Side-chain substitutions in a minibinder against a Rieske domain-containing protein

The starting design was a 93-residue minibinder, modelled with its first strand and second helix lying against the target, a Rieske domain-containing protein.

Target sequence: MKLLTEDADLRCAHELGKVSVDASQGWVRVEGRRVLVARDPERCTISGCPNYGPTIKPCTTTLAVRTGYSALVRIDGHRICLDTVIGLTDGTPPGTVQYQVRDSGQHFVRQRRA

Starting design: GSLSPKGRRRLEITVGGVTVVLNGQRLSPEEALRVVEEAARRLEPALRALSEDEVTEVYAALAPYYAYNSGDKNVSLKVGISDDRVTGRLVRN

This is the structural model for those sequences.
Amino acid sequence: MKLLTEDADLRCAHELGKVSVDASQGWVRVEGRRVLVARDPERCTISGCPNYGPTIKPCTTTLAVRTGYSALVRIDGHRICLDTVIGLTDGTPPGTVQYQVRDSGQHFVRQRRA
Amino acid sequence: GSLSPKGRRRLEITVGGVTVVLNGQRLSPEEALRVVEEAARRLEPALRALSEDEVTEVYAALAPYYAYNSGDKNVSLKVGISDDRVTGRLVRN
Repeated sequence: MKLLTEDADLRCAHELGKVSVDASQGWVRVEGRRVLVARDPERCTISGCPNYGPTIKPCTTTLAVRTGYSALVRIDGHRICLDTVIGLTDGTPPGTVQYQVRDSGQHFVRQRRA
Repeated sequence: GSLSPKGRRRLEITVGGVTVVLNGQRLSPEEALRVVEEAARRLEPALRALSEDEVTEVYAALAPYYAYNSGDKNVSLKVGISDDRVTGRLVRN
């Protein structure tokens, strides 16, 4: 499992909706990029989701993370984000559309089977 | 983001009831390596109960601490599991 940086690529389940994420802590960095901690992926804007129509709301905002916060590692009291982060978006159908990590935003620390 | 470093720069790792705290500070590469290796040594008994992925997560936190506090940013992490122990080390790129 890989930790996430502010360069992480998080996408809605429709694949083209890109999450705009920013890091809330500034001192722990990988390859010059700040490491993401708990709540950084939540309530972020999603841009470019193609799933829209007369009765279909596209993904525009990330909701709470369901899983993927570290149980082992904290920075300034906040759990770090891992590439297993999954949460829901505000897209149609409500309560079913997920966002997830496509790329961690760093290659400094990796698992061999990536 | 416009986050500045806090005066309480604190990296915490908790495994099996053992907690190691690494505070932000200016260190030479040798000092930073010593701090990281001591942290790993203190965690090592608890790490044996973890999966390879969980061990990778722990060591993945130690590498950024080393890099930030020493200024030596050209490192990577290798993690292996042998028959009777989990190992990790920083590797210069």

In the binder's first strand, Arg10, Glu12 and Thr14 made backbone hydrogen bonds with target Asp76, Arg74 and Leu72, respectively. The second helix covered a largely nonpolar surface that included target Val30, Leu72, Val73, Leu82, Phe108 and Val109, while binder Arg9, Tyr65 and Tyr68 gathered around target Trp27. All structures and binding effects described here were computed and would need to be confirmed by experiment. Each variant was built from, and compared with, the best design so far, called the reference.

The first variant changed Arg9 to Ala, shortening a loop residue that had rested against target Trp27. It was predicted to bind much more weakly. No reliable bound arrangement emerged, which suggested that a methyl group could not replace the long, charged arginine beside the indole ring.

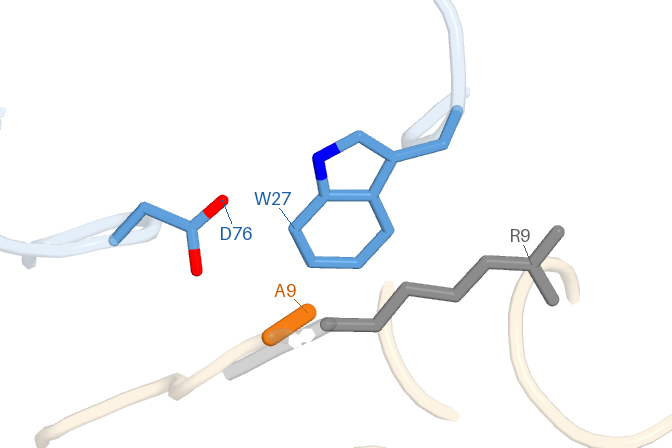
Arg9 to Ala near target Trp27 and Asp76, with the old side chain in gray, the new one in orange and target residues in blue. Throughout, dashed lines are the polar contacts of just the one model drawn; only those that persist from model to model count as bonds in the text.

The next variant combined Arg9 to Leu with Lys6 to Arg, at a loop position that had no persistent target contact. Predicted binding was far weaker, and the binder could not be placed with confidence. Leucine may have been a poor substitute beside target Trp27, although the two substitutions were not tested apart.

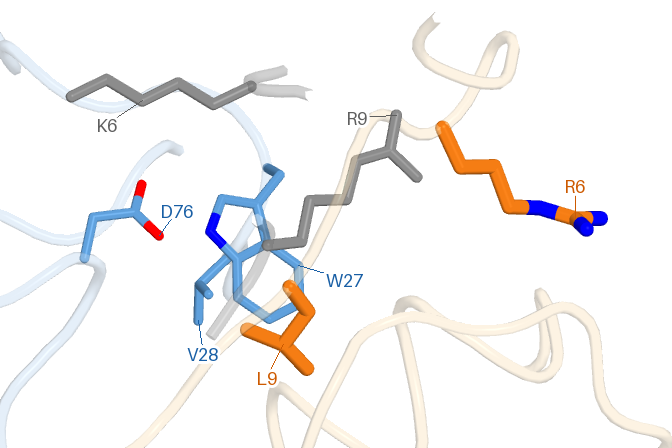
Arg9 to Leu and Lys6 to Arg, overlaid on the reference pose, with target Trp27, Val28 and Asp76.

Glu12 to Phe was paired with Val58 to Phe. The glutamate had bonded through its backbone to target Arg74, and the valine, in the second helix, had touched target Leu72. This variant was predicted to bind much more weakly. Without a dependable model of the complex, the loss could not be traced to either ring.

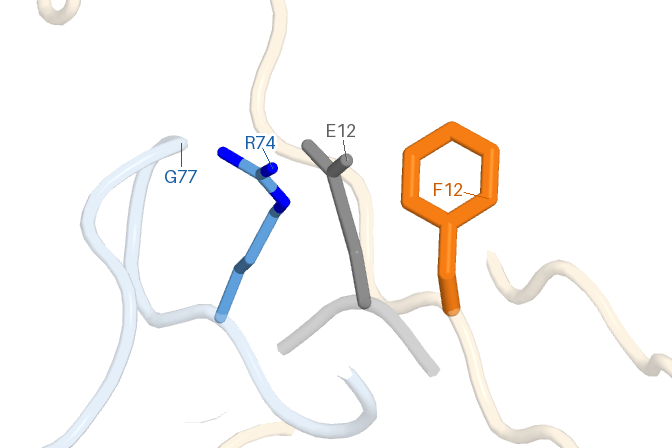
Glu12 to Phe, with target Arg74 and Gly77.

Arg9 to Ser put a small polar residue in place of the arginine on target Trp27. The variant was predicted to bind more weakly, and its placement was uncertain. Like alanine, serine probably lacked the reach to cover the ring, though its milder penalty went unexplained.

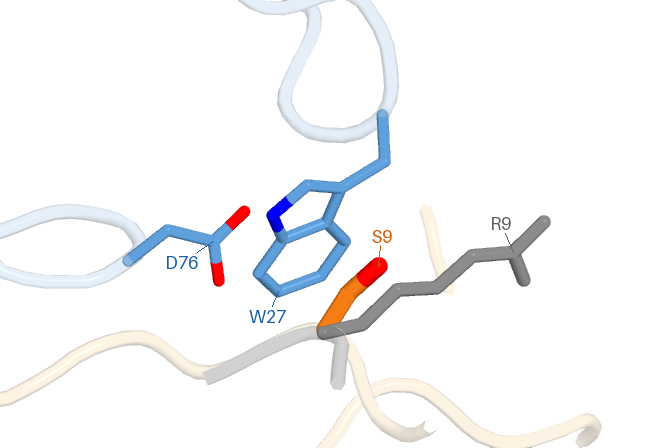
Arg9 to Ser, with target Trp27 and Asp76.

Glu12 to Ile, opposite target Arg74, came with Leu22 to Ile, at a second-strand position that had only grazed target Trp27. Much weaker binding was predicted, with no trustworthy pose. Isoleucine generally suits strands, so a preference for strand geometry was apparently not enough at these positions.

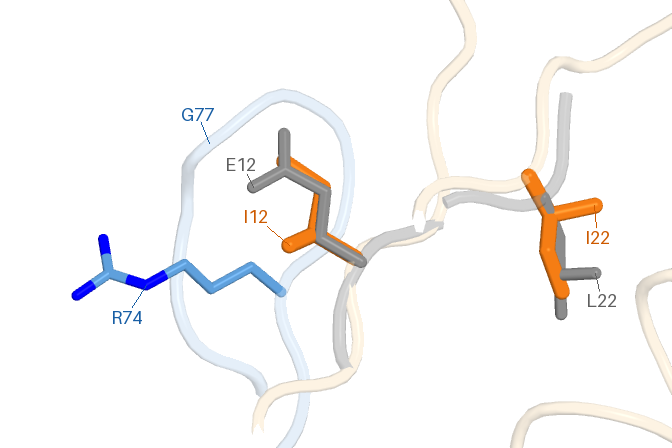
Glu12 to Ile and Leu22 to Ile, with target Arg74 and Gly77.

Glu12 to Tyr changed only the backbone partner of target Arg74. This variant was predicted to bind far more weakly, and its position on the target was unresolved. Tyrosine can make the same backbone bonds as glutamate, so the side chain evidently mattered. All three replacements at this position removed a negative charge near target Arg74, a plausible common cause, although the starting model showed no salt bridge there.

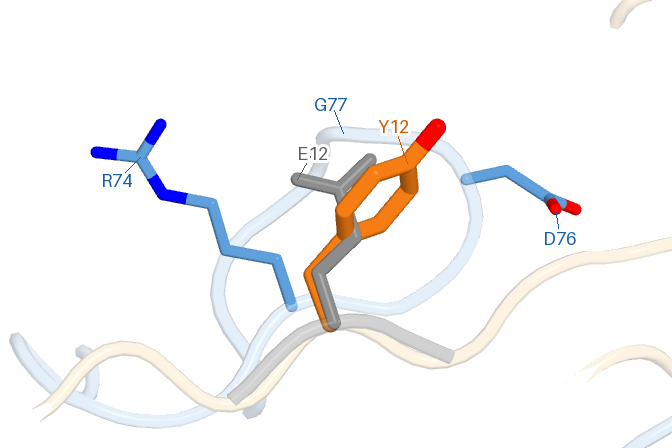
Glu12 to Tyr, with target Arg74, Asp76 and Gly77.

Val58 to Lys replaced a compact side chain that had leaned on target Leu72. The prediction was for weaker binding, without a well-defined complex. A small nonpolar residue may fit this spot best, an interpretation consistent with both the charged lysine and the earlier variant containing the bulky Phe58.

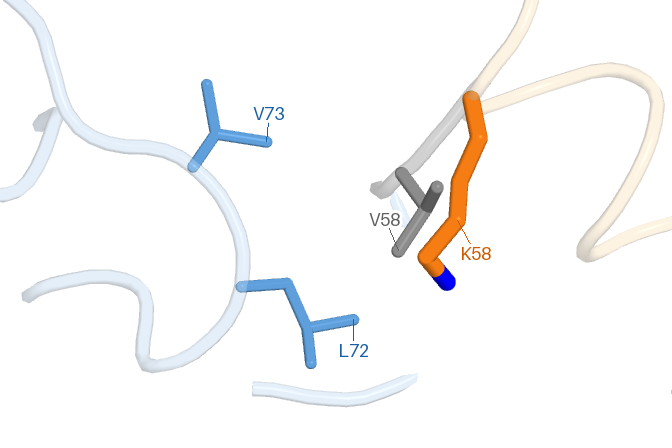
Val58 to Lys, with target Leu72 and Val73.

Lys6 to His altered the loop residue that had no lasting hold on the target. The variant was predicted to bind about as tightly as the reference. Histidine found no steady partner either, which probably explained the lack of effect.

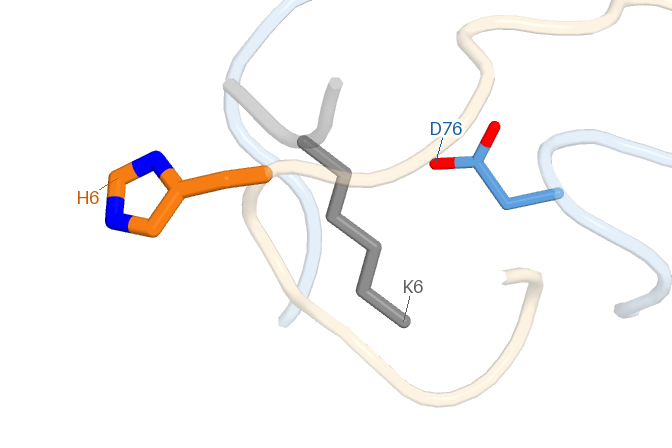
Lys6 to His, with target Asp76.

Two helix substitutions followed together, Glu54 to Met and Tyr65 to Arg. The original residues had lain against target Leu72 and Trp27, respectively. The pair was predicted to bind more weakly and gave no reliable pose. Loss of the aromatic contact with the tryptophan was one possible cause, but the methionine could also have contributed. The starting design remained the reference.

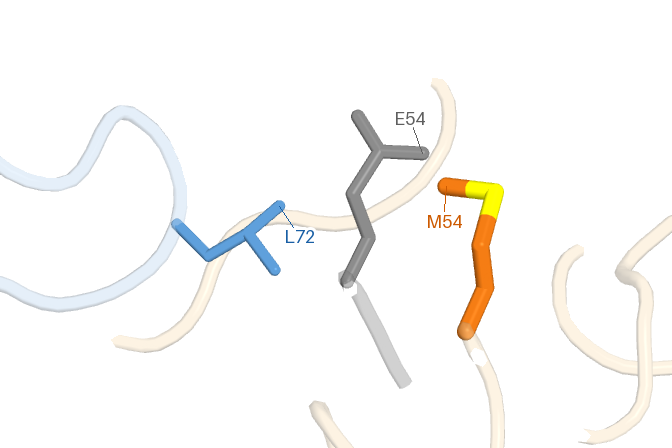
Glu54 to Met, with target Leu72.

Tyr68 to Ser removed a ring from the second helix where it had met target Trp27. This variant was predicted to bind much more tightly and became the reference. Ser68 formed a hydrogen bond to the backbone of target Arg29. Elsewhere, binder Ser76 gained a hydrogen bond to target Arg110, while binder Ala60 lost its contact with target Val109. The short serine probably placed its hydroxyl where tyrosine could not, and shedding the ring may have let the helix settle more comfortably.

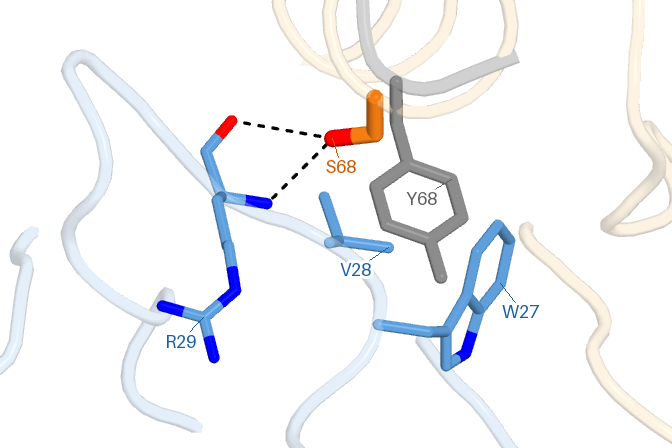
Tyr68 to Ser, with target Trp27, Val28 and Arg29.

With Ser68 in place, Lys78 to Glu reversed the charge of a third-strand residue that had lacked a consistent target contact. Predicted binding was essentially unchanged, and the reference stayed the same. Glu78 nevertheless formed a salt bridge with target Arg112, binder Leu77 gained backbone bonds with target Phe108 and Arg110, and binder Ser68 bonded to the backbone of target Trp27. Polar groups must give up water to pair with each other, a cost that may have offset these gains.

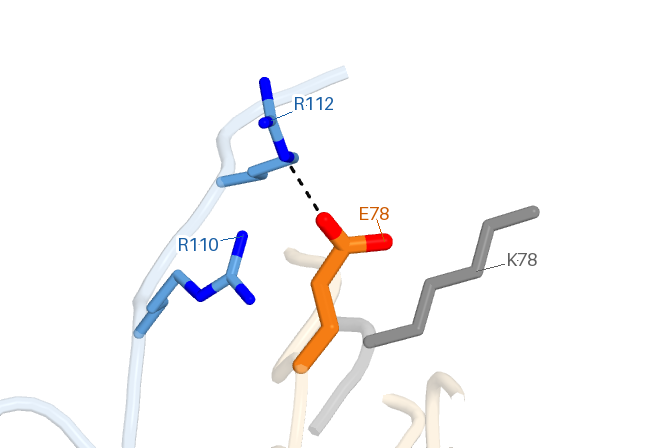
Lys78 to Glu, with target Arg110 and Arg112.

Pro64 to Ala and Asn69 to Val were made together in the second helix. The proline had sat against target Val30, and the asparagine had brushed target Trp27. Tighter binding was predicted, and both substitutions joined Ser68 in the reference.

Ala64 only lightly touched target Val28, Arg29, Val30 and Phe108, and Val69 stayed at the fringe of target Trp27. However, binder Leu11 now packed against target Val28 and Val73, and binder Ser68 against target Trp27. The contact of binder Val75 with target Phe108 and the bond from binder Ser76 to target Arg110 were lost. Proline interrupts helical hydrogen bonding, so its removal may have helped the neighboring residues seat themselves, but neither substitution could be credited alone.

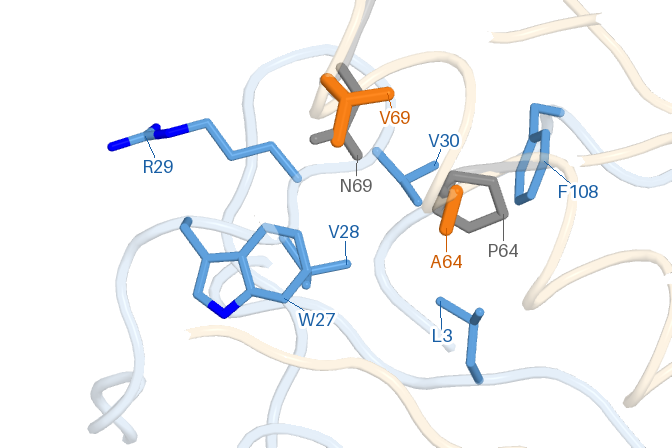
Pro64 to Ala and Asn69 to Val, with target Leu3, Trp27, Val28, Arg29, Val30 and Phe108.

Asp53 to Met changed a helix residue that had contacted target Met1. The variant was predicted to bind neither more tightly nor more weakly and was set aside. Methionine kept the same contact, suggesting that this end of the target chain had little preference between the two side chains.

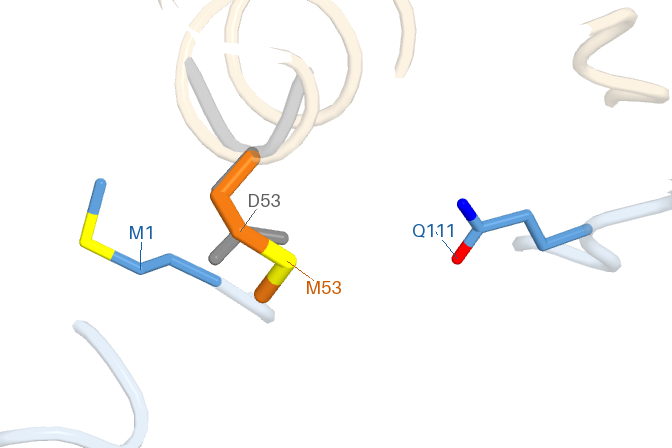
Asp53 to Met, with target Met1 and Gln111.

Ile81 to Val trimmed a third-strand residue whose backbone had bonded to target Arg112 and Ala114. Computed binding stayed about level, and isoleucine was retained. Val81 made only a glancing contact with target Ala114, and binder Val79 no longer rested on target Gln111. The contacts at this end of the strand may therefore have contributed little.

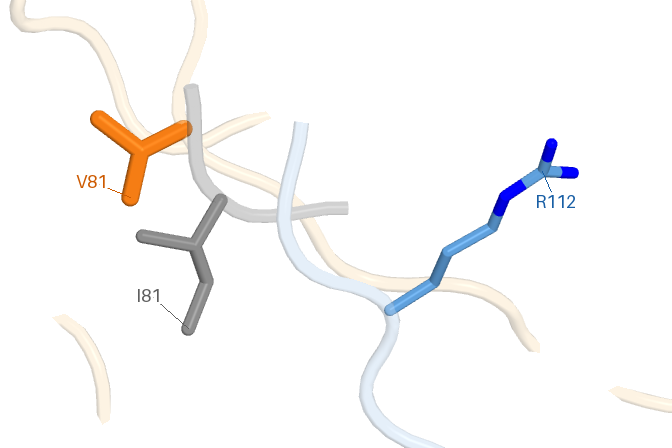
Ile81 to Val, with target Arg112.

Ile81 to Tyr, at the same position opposite target Arg112 and Ala114, was combined with Arg8 to Gln, in a loop that skimmed target Asp76. The variant was predicted to bind much as the reference did and was not kept. Gln8 remained marginal, while Tyr81 hydrogen-bonded to target Gln111 and lay against target Arg113. Binder Ser68 and Val79 lost their packing with target Val28 and Gln111, respectively, so gains and losses may have cancelled.

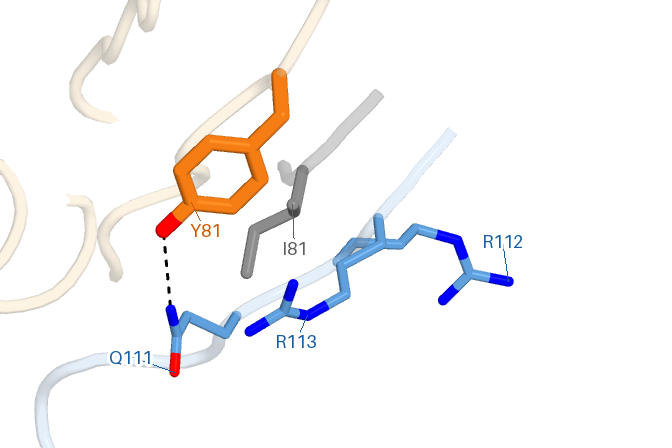
Ile81 to Tyr, with target Gln111, Arg112 and Arg113.

Lys78 to Glu was then made in the reference carrying Ala64 and Val69, where the lysine just reached target Arg110. The variant was predicted to bind more tightly and became the new reference. Glu78 both formed a salt bridge with target Arg112 and packed against it, and binder Ile81 replaced binder Val79 against target Gln111. A negative charge suits this arginine-rich strand, yet the same substitution had earlier been neutral. The intervening helix substitutions may have positioned the glutamate to better advantage.

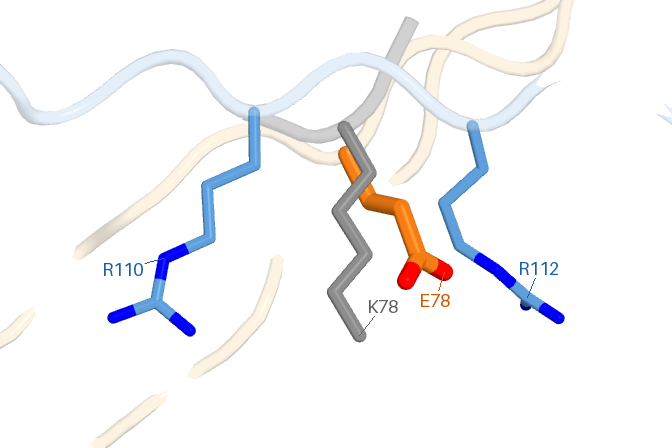
Lys78 to Glu, shown beside target Arg110 and Arg112.

Arg10 to Ser shortened a first-strand residue that had held target Asp76 through backbone hydrogen bonds. No appreciable change in binding was predicted, and the reference kept its arginine. Serine preserved those bonds, which probably explained the tolerance, although binder Glu78 lost its packing against target Arg112.

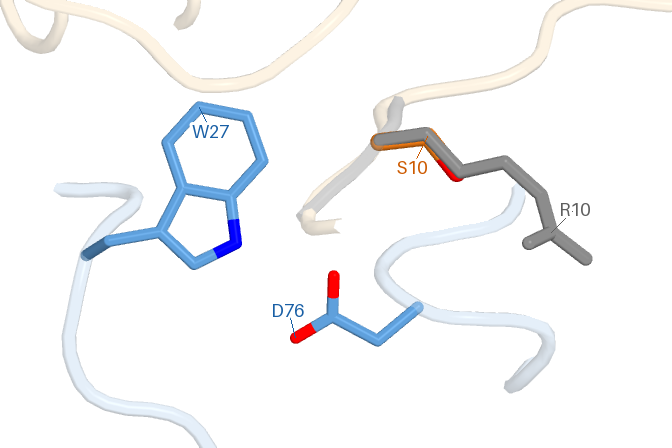
Arg10 to Ser, with target Trp27 and Asp76.

Arg9 to Phe and Glu78 to Tyr replaced the loop residue on target Trp27 and the salt-bridge partner of target Arg112. This variant was predicted to bind more weakly. Phe9 contacted target Trp27 and Val28, and Tyr78 lay against target Arg110 and Arg112, but the salt bridge was gone and binder Leu11 lost its packing with target Trp27, Val28 and Val73. The new ring contacts apparently did not repay these losses, though the share of each substitution was unknown.

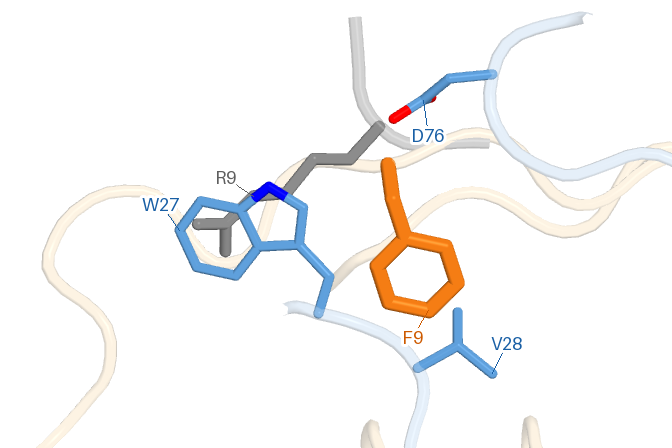
Arg9 to Phe, with target Trp27, Val28 and Asp76.

Glu57 to Met changed a helix residue that had hydrogen-bonded to target Ser70 and touched target Leu82. Predicted binding was about equal to that of the reference, which was retained. Met57 spread across target Leu72, Val73 and Leu82, and binder Val79 regained contact with target Gln111. Added nonpolar packing seemed to compensate for the lost hydrogen bond.

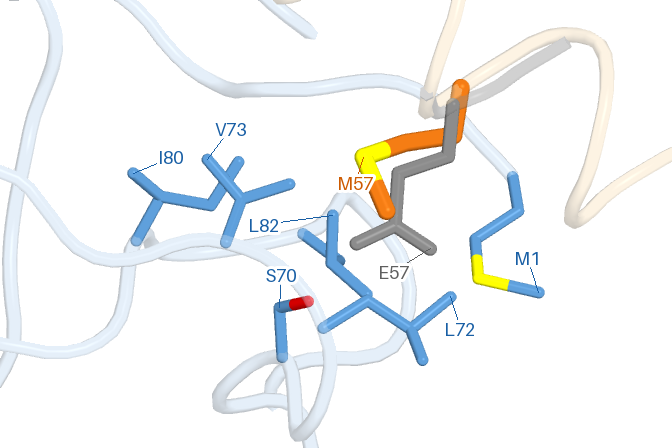
Glu57 to Met, with target Met1, Ser70, Leu72, Val73, Ile80 and Leu82.

The best design overall carried Pro64 to Ala, Tyr68 to Ser, Asn69 to Val and Lys78 to Glu. It was predicted to bind much more tightly than the starting design, and its interface was modelled with confidence.

Final design: GSLSPKGRRRLEITVGGVTVVLNGQRLSPEEALRVVEEAARRLEPALRALSEDEVTEVYAALAAYYASVSGDKNVSLEVGISDDRVTGRLVRN

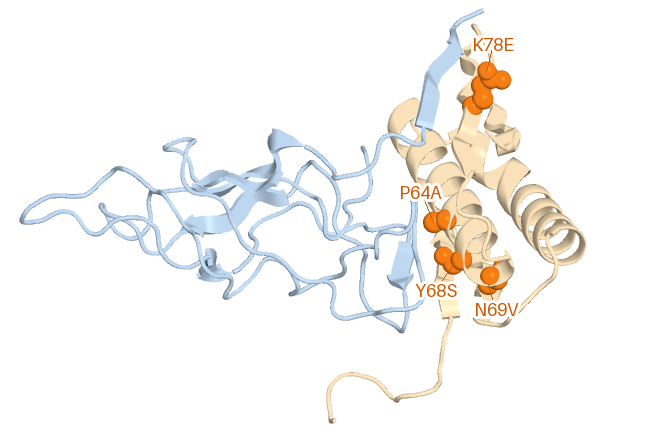
The final complex, with the target in pale blue, the binder in pale orange and side chains that differ from the start as orange spheres.

Taken together, the predictions favored a binder that paired with two stretches of target backbone and covered the adjoining nonpolar surface with a helix. Binder residues 10, 12 and 14 bonded along target Leu72 to Asp76, and binder residues 77, 79 and 81 along target Phe108 to Ala114. Binder Leu11 and the small helix residues Ala60, Ala61 and Ala63 supplied nonpolar packing. Around target Trp27, the preferred binder combination was Arg9, Tyr65 and a small hydrogen-bonding serine at position 68, with Ala64 and Val69 favored as a pair. Glutamate was preferred at binder position 12, opposite target Arg74, and, once that pair was present, at position 78, opposite target Arg112.

Binder positions 6, 8, 10, 53, 57 and 81 tolerated the alternatives that left the rest of this arrangement in place. The predictions argued against shortening binder Arg9, exchanging Glu12 for a bulky uncharged residue, putting lysine in place of Val58 or keeping tyrosine at position 68.